Target, the Sulfolobus virus coat protein C-terminal domain-containing protein from an unclassified Thermoproteus: MPKRKAPDNLVGETISRILDRCGVAGPMRATYHGFGRKIWSIAQKHGDQSSINDAIAQYQTHYGANPEILKIITESLLKLNYT

Starting antibody Fv: VH: QVQLQESGPGLVKPSETLSLTCTVSGGSIEEDERWYGWIRQPPGKGLEWIGSIFNDVYTTYNPSLKSRVTISVDTSKNQFSLKMNSMTAADTAVYYCARLGARLHPYNPSKLTKWFEYWGQGTLVTVSS VL: QSALTQPPSVSGAPGQRVAISCTGSSANIGAGNEVHWYQQLPRTAPKLLIYGNSERASGVPDRFSGSQSGTSASLVITGLQPEDEADYFCQSYDNSLSAQVFGTGTKVTVL

Backbone model:
């Protein structure tokens, strides 16, 4: 199926709502937005689960990001990419 | 104000499957990016978390129940549901749906804490022949 | 069996102070997992009182307070009123069980 390209502001807005609901403040917001942009880029290039798993591990290990929030952002952006 | 209402049968036969639905009003499951969950309470006893779902994209379950529980969302009806297979008398309880609040721990931002912010009124489910 | 233990009951006269303990372990409260508290009036659903160890939910009077230390948490009710007669439950996350867990519950009786 042809995939619909979401506008950049919708991707950022989706991430921001997730972060608001999880009480994420301060510099960690930029960290999660960086993660979301990386996942969006992987999804736009038909990247595989291995690339997504590597990104999750990188952000968890190197930035102390919460793995549950990383998974929620991932699944939300993958859904947005295919609808 | 968000409101939650459980619906489903009050009586289930042993070995059969329980299906419960929670209708959300005053909010949108699809748009609100929230955690929703199910909790149960046997009569005169304590509370047991069954599982939770974030929007329609991410589900977690109590490992003690995971093998027979499914939580799902119908965004078009603004509902989420609980399916529990292989019911026994031990599963007789009041079943609650809830919307969760969540936050990162203020001093350990790798930890996400969750609480049950709004509860439905509960529905008694009896498992009996 | 229970990851979070509470006294079965506590009582106090109107105007007095009662405290309810929630005793956990290194797998839950002692791991830094926050504690939340619920009031359950007779024949009703639980209602959130305290989240994040000490934050009062909207509309909850300041005579309800929560604290955490070590592997335990405490809910304190000051100025006890007849409407405070209810069951109270603590809740946290248990790393060993990989589950949200509730305390065993405490019945508060107003004398």
């Amino acid at each position: 199926m042809p995939k619909r390209k979401a506008p950049d502001n919708l991707v950022g807005e989706t991430i921001s709502r997730i972060l608001d609901r999880c009480g994420v403040a301060g510099p960690m917001r930029a960290t999660y937005h960086g993660f979301g942009r990386k996942i969006w880029s992987i999804a736009q290039k038909h990247g595989d689960q291995s690339s997504i798993n590597d990104a999750i591990a990188q952000y968890q290990t190197h930035y102390g990001a919460n793995p549950e929030i990383l998974k929620i952002i991932t699944e939300s952006l993958l859904k947005l990419n295919y609808t | 104000q968000v409101q939650l209402q459980e619906s489903g049968p009050g009586l289930v036969k042993p070995s059969e499957t329980l299906s419960l639905t929670c209708t959300v009003s005053g909010g949108s499951i699809e748009e609100d990016e929230r955690w929703y969950g199910w909790i149960r309470q046997p009569p005169g006893k304590g509370l047991e978390w069954i599982g939770s779902i974030f929007n329609d994209v991410y589900t977690t379950y109590n490992p003690s129940l995971k093998s027979r529980v499914t939580i799902s969302v119908d965004t078009s009806k603004n509902q989420f549901s609980l399916k529990m297979n292989s019911m026994t008398a031990a599963d007789t309880a009041v079943y609650y749906c809830a919307r969760l609040g969540a936050r990162l721990h203020p001093y350990n931002p790798s930890k996400l804490t969750k609480w049950f912010e709004y509860w439905g009124q509960g529905t008694l489910v009896t498992v009996s022949s | 069996q229970s990851a979070l233990t509470q006294p079965p009951s506590v009582s106090g006269a109107p105007g007095q102070r009662v405290a309810i303990s929630c005793t956990g372990s290194s797998a839950n409260i002692g791991a830094g997992n926050e504690v939340h508290w619920y009031q359950q009036l007779p024949r009703t659903a639980p209602k959130l009182l305290i989240y994040g160890n000490s934050e009062r939910a909207s509309g909850v009077p300041d005579r309800f307070s929560g604290s955490q230390s070590g592997t335990s948490a405490s809910l304190v009710i000051t100025g006890l009123q007849p409407e405070d007669e209810a069951d109270y439950f603590c809740q946290s996350y248990d790393n060993s069980l990989s589950a949200q867990v509730f305390g065993t519950g405490t019945k508060v009786t107003v004398l």

The site is mostly helical. Hydrophobic I18, C22, I69 and I72 lie among charged R17, R21, E68, K71, E75 and K79, with V24, G64 and N66 on loops. Antibody residues are marked HC (heavy chain) or LC (light chain) and numbered sequentially along each chain; unmarked residues are the target's. All structures and binding outcomes here come from computation, and none from measurement. Each mutant is built on and compared with the incumbent, the best design so far.

HC F54→Y/L112→N replaces a CDR-H2 ring resting on I18 and I72 and a CDR-H3 leucine against C22 and I69. Predicted affinity is about level, so the starting design stays. The tyrosine keeps only I72, while the asparagine hydrogen-bonds to N66 and E68. New polar contacts may offset the lost packing.

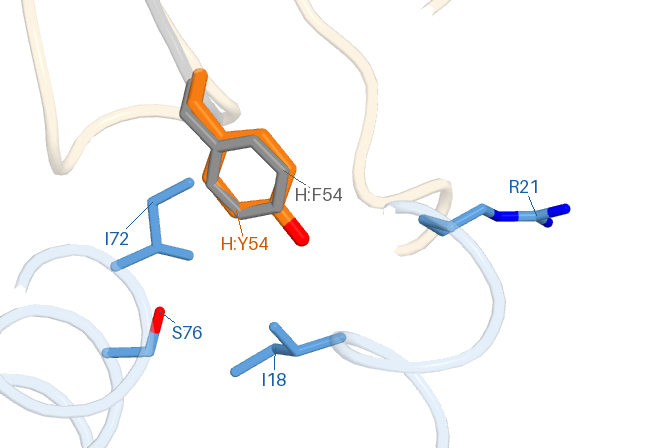
HC F54→Y near I18, R21, I72 and S76, with the old side chain gray, the new one orange and target residues blue. Only one of the repeated predictions is pictured each time, with dashes for its possible hydrogen bonds; the text goes by what most predictions agree on, which may be fewer bonds.

HC Y58→F/P109→L alters a ring lying against E68, K71 and I72 and a proline that grazes Y32 and G64. The mutant scores alongside the incumbent and is not kept. Phenylalanine retains the same partners, suggesting the hydroxyl is dispensable, and leucine only brushes M28 and G64.

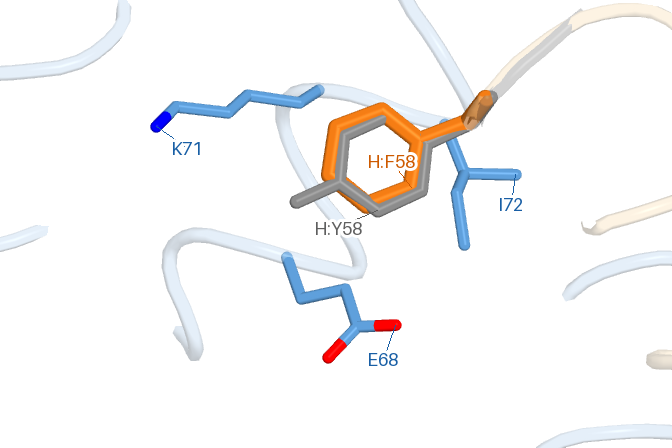
HC Y58→F beside E68, K71 and I72.

In HC R34→E/Y36→W, the CDR-H1 arginine presses against the like-charged R21, and the tyrosine has no steady target contact. Predicted binding hardly moves, and the incumbent stands. Glutamate forms a salt bridge with R21, while tryptophan stays off the target. The contacts do not explain why the better charge match brings no net gain.

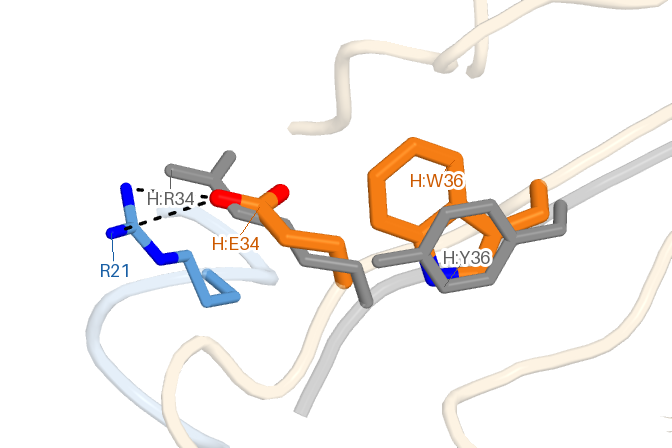
HC R34→E/Y36→W with R21.

HC F54→L alone trades the ring on I18 and I72 for a branched aliphatic chain. Predicted affinity falls steeply. The model cannot place the antibody with confidence. Hydrophobicity alone seems insufficient here; the isoleucines probably need the breadth of a ring.

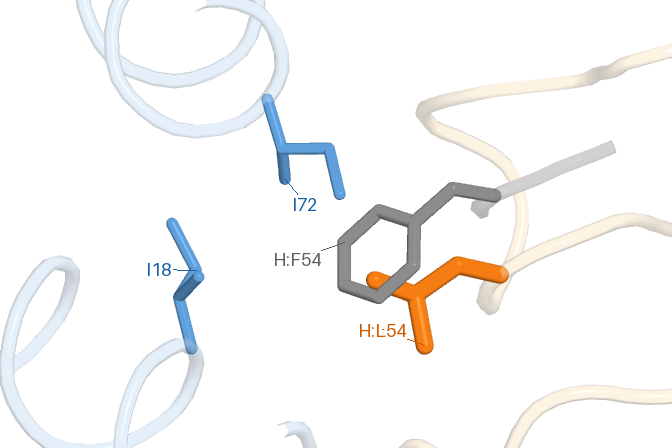
HC F54→L beside I18 and I72.

HC K111→R/K114→P changes a lysine that skims N66 and another that pairs with E68. This mutant scores far below the incumbent, with no reliable bound structure. Proline cannot make the salt bridge and may distort CDR-H3, though the swaps are not separated.

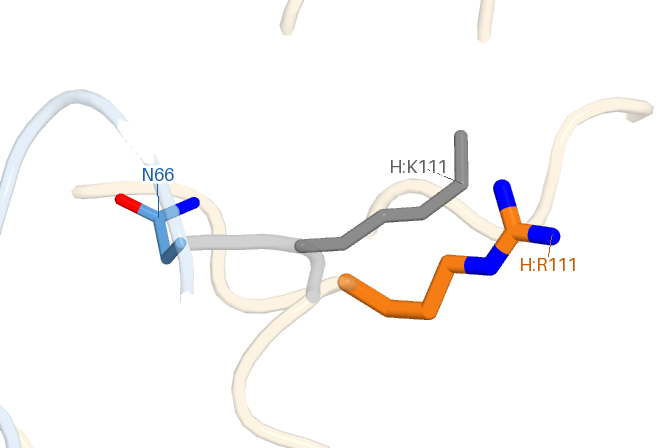
HC K111→R near N66, laid onto the incumbent's pose.

HC R34→A trims the arginine next to R21 to a methyl group. The mutant is predicted to bind better and becomes the incumbent. Alanine still touches R21, the HC E33 backbone now hydrogen-bonds to it, and HC W35 gains R21 and C22. Since glutamate also removed the repulsion without a gain, small size may matter too, letting the loop settle closer.

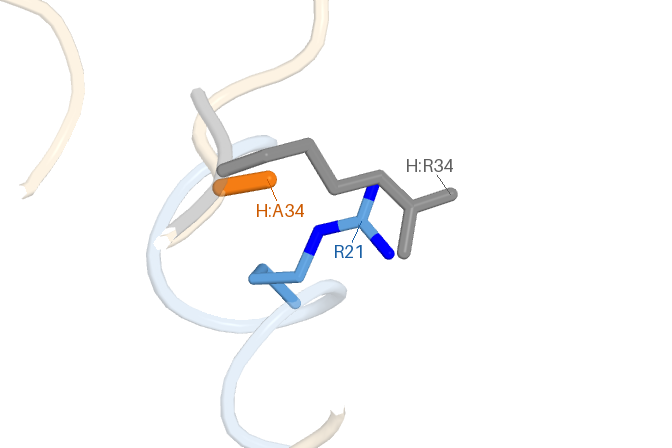
HC R34→A beside R21.

HC F54→L/R99→K/L104→Y changes the ring on I18 and I72, an arginine near R21, and a CDR-H3 leucine that contacts V24 and I69 and makes a backbone hydrogen bond with C22. Predicted binding is much weaker, and no dependable pose emerges. HC F54→L was damaging alone, so little can be learned about its companions.

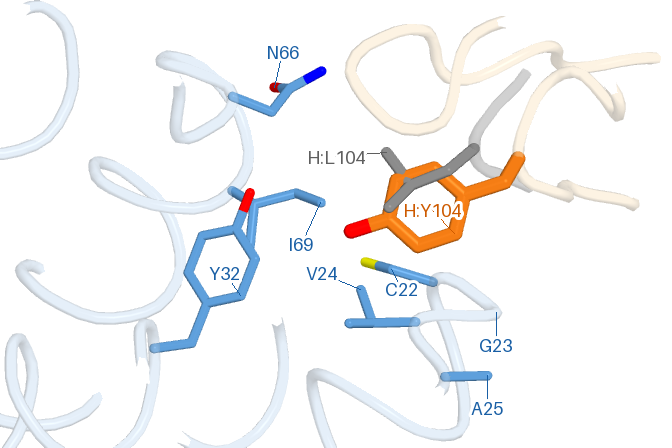
HC L104→Y among C22, V24, Y32, N66 and I69.

HC A34→E/D56→P with LC A57→P replaces the alanine on R21, an aspartate salt-bridged to K79, and a residue off the interface. The result is a near tie in predicted affinity, leaving the incumbent in place. Glutamate pairs with R21, while HC P56 scarcely reaches K79. One salt bridge may be compensating for the other.

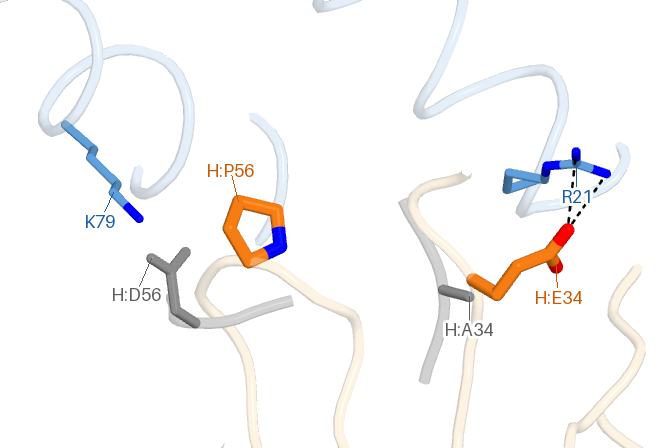
HC A34→E/D56→P with R21 and K79.

In HC D32→S/V57→A/K111→R, the aspartate's backbone bonds to R21, the valine lies on E75 and K79, and the lysine skims N66. The mutant scores below the incumbent. Serine and arginine behave much like their predecessors, but alanine loses K79. That could contribute, as could the lost contacts of HC W35 with E68 and HC L112 with I69.

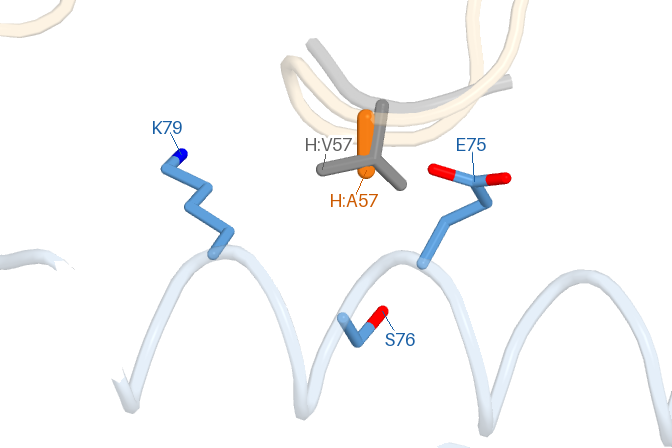
HC V57→A beside E75, S76 and K79.

HC F54→N/R99→Y swaps the ring over I18 and I72 and the arginine near R21. Predicted affinity falls sharply, and the binding mode becomes uncertain. A small amide is probably a poor cover for isoleucines, and any benefit from removing the positive charge is hidden.

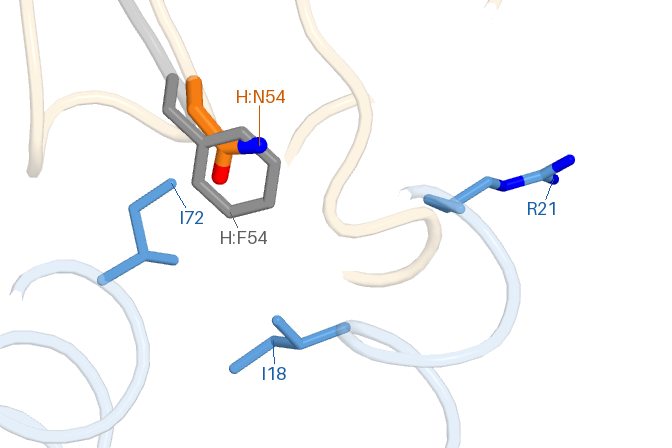
HC F54→N near I18, R21 and I72.

HC A102→L enlarges a CDR-H3 residue in marginal contact with R21 and C22. It is predicted to bind far worse. With no trustworthy structure, crowding is only an inference, but a light contact need not mean there is room to grow.

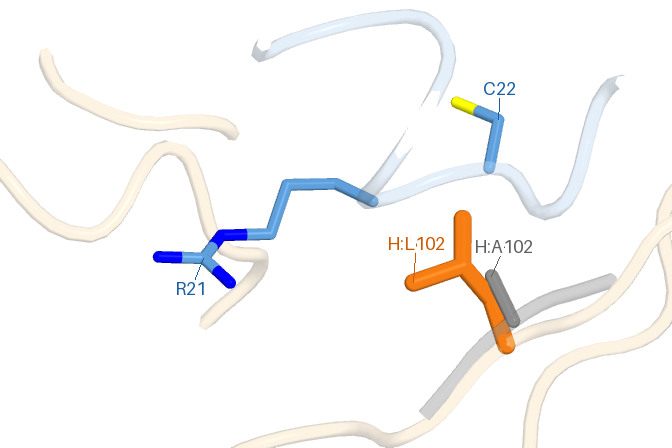
HC A102→L beside R21 and C22.

HC D56→E/L104→D/S110→T alters the partner of K79, the leucine on V24 and I69, and a serine whose backbone bonds to N66. Predicted binding is weaker. Glutamate keeps the salt bridge. Aspartate keeps the C22 bond and I69 and adds a hydrogen bond to N66, but gives up V24, while threonine loses steady contact. A charge in this partly hydrophobic spot is one plausible cost.

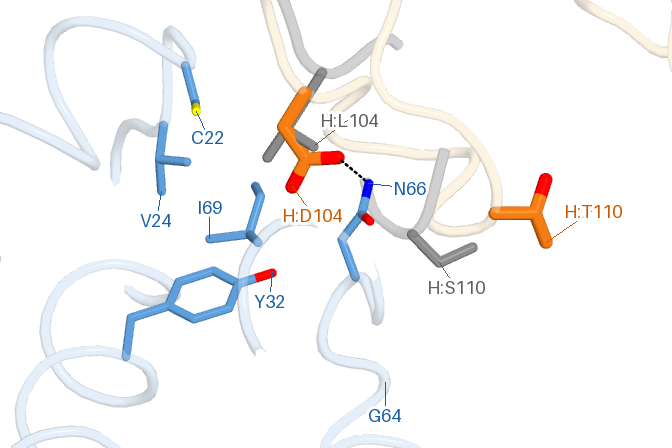
HC L104→D/S110→T among C22, V24, G64, N66 and I69.

HC L112→K puts a charge in place of the leucine on C22 and I69. The mutant scores well below the incumbent. Lysine pairs with E68 but abandons the leucine's packing, and HC S110 loses its bond to N66. Asparagine was tolerated earlier, in a double swap, so lysine's charge or length may be the trouble, beyond the lost packing.

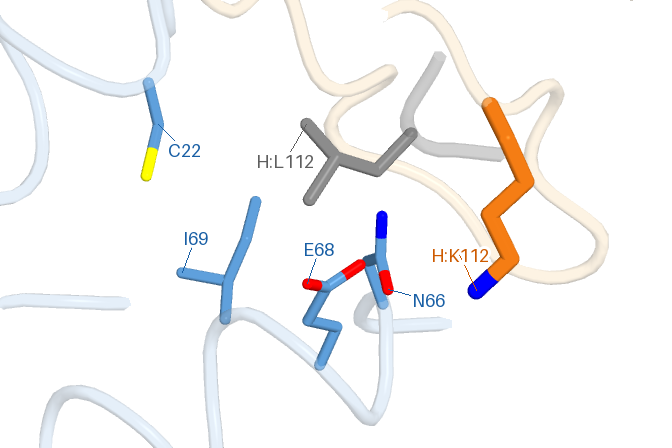
HC L112→K among C22, N66, E68 and I69.

HC E33→Y/W35→F changes two CDR-H1 residues. The glutamate lies along R17 and I18, salt-bridging R17 and bonding to R21 through its backbone. The tryptophan touches R21, C22 and I72 and hydrogen-bonds to E68. Predicted affinity rises, making this the new incumbent. Tyrosine gives up the salt bridge but extends to T14, while phenylalanine keeps only I72. In CDR-H3, HC L104 and HC P109 both gain N66. Broader helix coverage or a better seated loop may be responsible; neither swap can be credited alone.

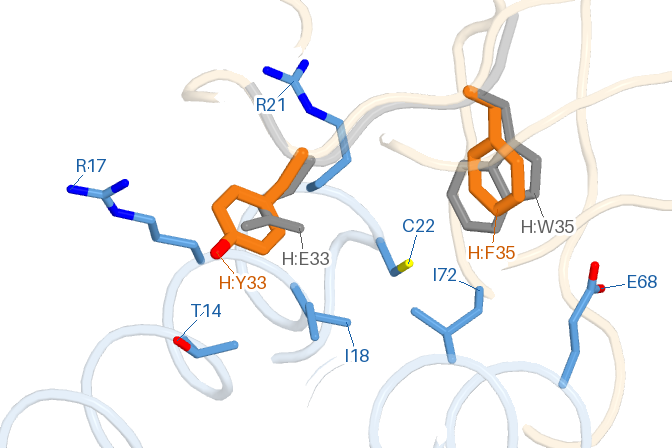
HC E33→Y/W35→F with T14, R17, I18, R21, E68 and I72.

HC F54→Q/R99→L/L104→K replaces the ring on I18 and I72, the arginine near R21, and the leucine now touching V24, N66 and I69. Predicted binding is far weaker, with no convincing placement on the target. Making two hydrophobic contact residues polar probably costs too much.

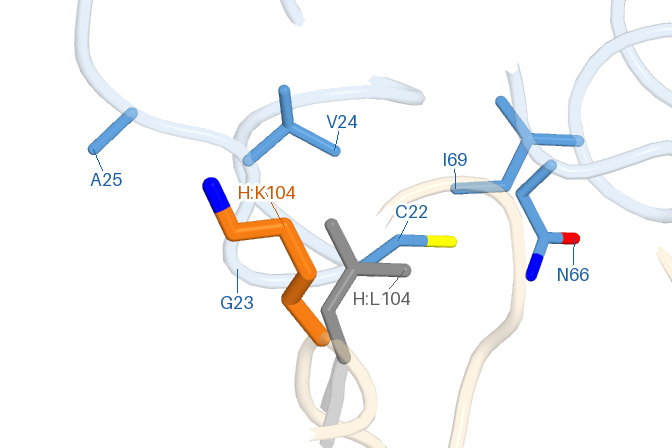
HC L104→K near C22, V24, N66 and I69, laid onto the incumbent's pose.

HC Y33→Q/F54→Q removes the rings covering T14, R17, I18 and I72. The mutant is predicted to bind worse. HC Q33 holds R17 and I18 but loses T14, and HC Q54 only grazes I18, I72 and S76. A new salt bridge from HC D32 to R21 apparently cannot repay the lost aromatic packing.

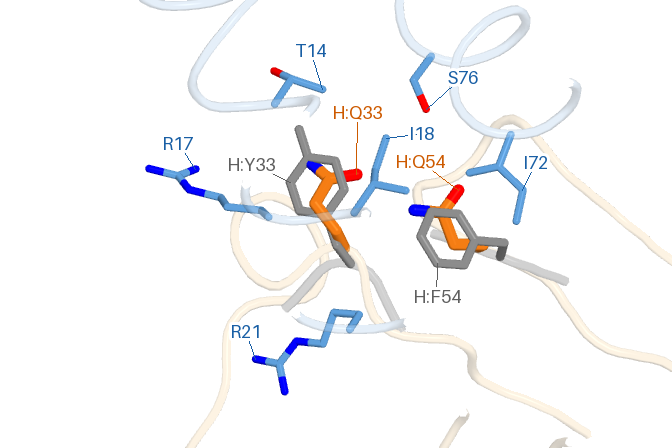
HC Y33→Q/F54→Q with T14, R17, I18, I72 and S76.

In HC H105→N/P109→H with LC Y93→K, only the proline has a steady target contact, a backbone hydrogen bond to N66. The mutant scores above the incumbent and replaces it. HC H109 keeps that bond and adds packing against M28. This is the visible gain, although the other two swaps, still off the target, could act indirectly.

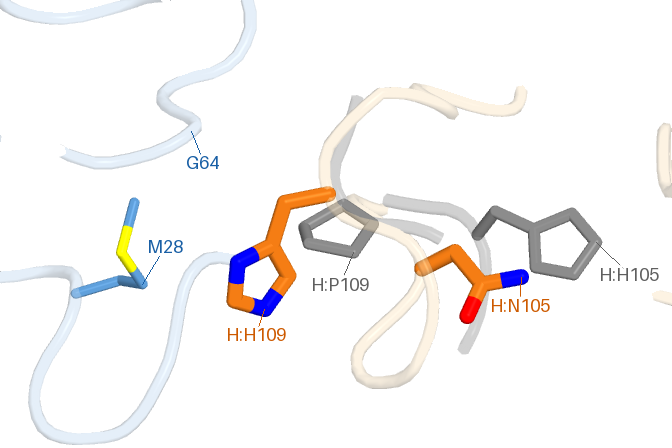
HC P109→H/H105→N near M28 and G64.

HC D32→Y/F54→Y/L104→F changes the aspartate whose backbone bonds to R21, the ring on I18 and I72, and the leucine on V24, N66 and I69. Predicted affinity drops a long way. HC F104 reaches farther, to M28 and the target's Y32, but HC Y32 loses R21 and HC Y54 again lacks I18. HC Y33 also leaves T14, and HC H109 leaves M28. The larger side chains may unseat the interface as a whole.

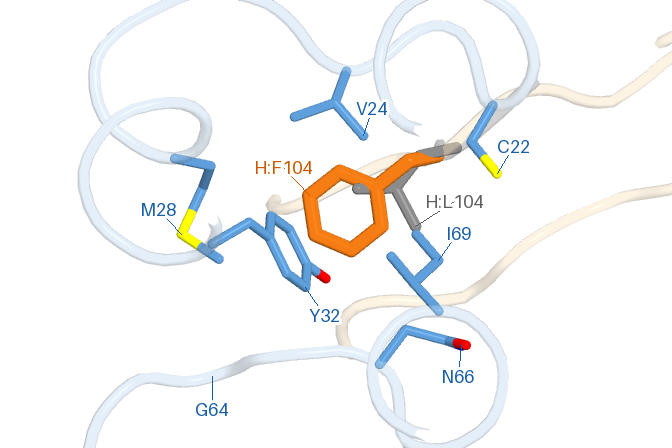
HC L104→F among C22, V24, M28, Y32, N66 and I69.

The best design carries HC E33→Y/R34→A/W35→F/H105→N/P109→H and LC Y93→K. It is predicted to bind far better than the start, with a confidently modelled interface.

Final sequence: VH: QVQLQESGPGLVKPSETLSLTCTVSGGSIEEDYAFYGWIRQPPGKGLEWIGSIFNDVYTTYNPSLKSRVTISVDTSKNQFSLKMNSMTAADTAVYYCARLGARLNPYNHSKLTKWFEYWGQGTLVTVSS VL: QSALTQPPSVSGAPGQRVAISCTGSSANIGAGNEVHWYQQLPRTAPKLLIYGNSERASGVPDRFSGSQSGTSASLVITGLQPEDEADYFCQSKDNSLSAQVFGTGTKVTVL

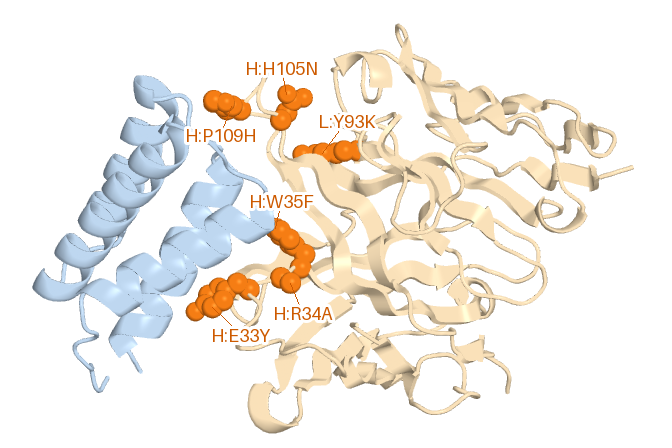
The final complex, with the target pale blue, the antibody pale orange and side chains that differ from the start as orange spheres.

The predictions favor a heavy-chain interface built on aromatic cover of the target's helices. The clearest preference is phenylalanine at HC 54, over I18 and I72. Leucine fails there alone, mutants with amides all score lower, and tyrosine at best ties. Around it, the favored design has tyrosine at HC 33 along T14, R17 and I18, phenylalanine at HC 35 on I72, and a ring at HC 58 against E68, K71 and I72.

Near R21 and C22, the predictions favor small residues, with alanine at HC 34 and HC 102. Leucines at HC 104 and HC 112 cover C22, V24 and I69. Backbone hydrogen bonds hold R21, C22 and N66, and histidine at HC 109 reaches M28. HC V57 lies on E75 and K79, while HC D56 and HC K114 supply salt bridges to K79 and E68.

The swaps to avoid are those that add bulk at HC 102, put lysine at HC 112 or remove the ring at HC 54. On evidence from combined swaps only, charge at HC 104 and proline at HC 114 also look unfavorable. New salt bridges never coincide with a predicted gain here, so close packing appears the better priority.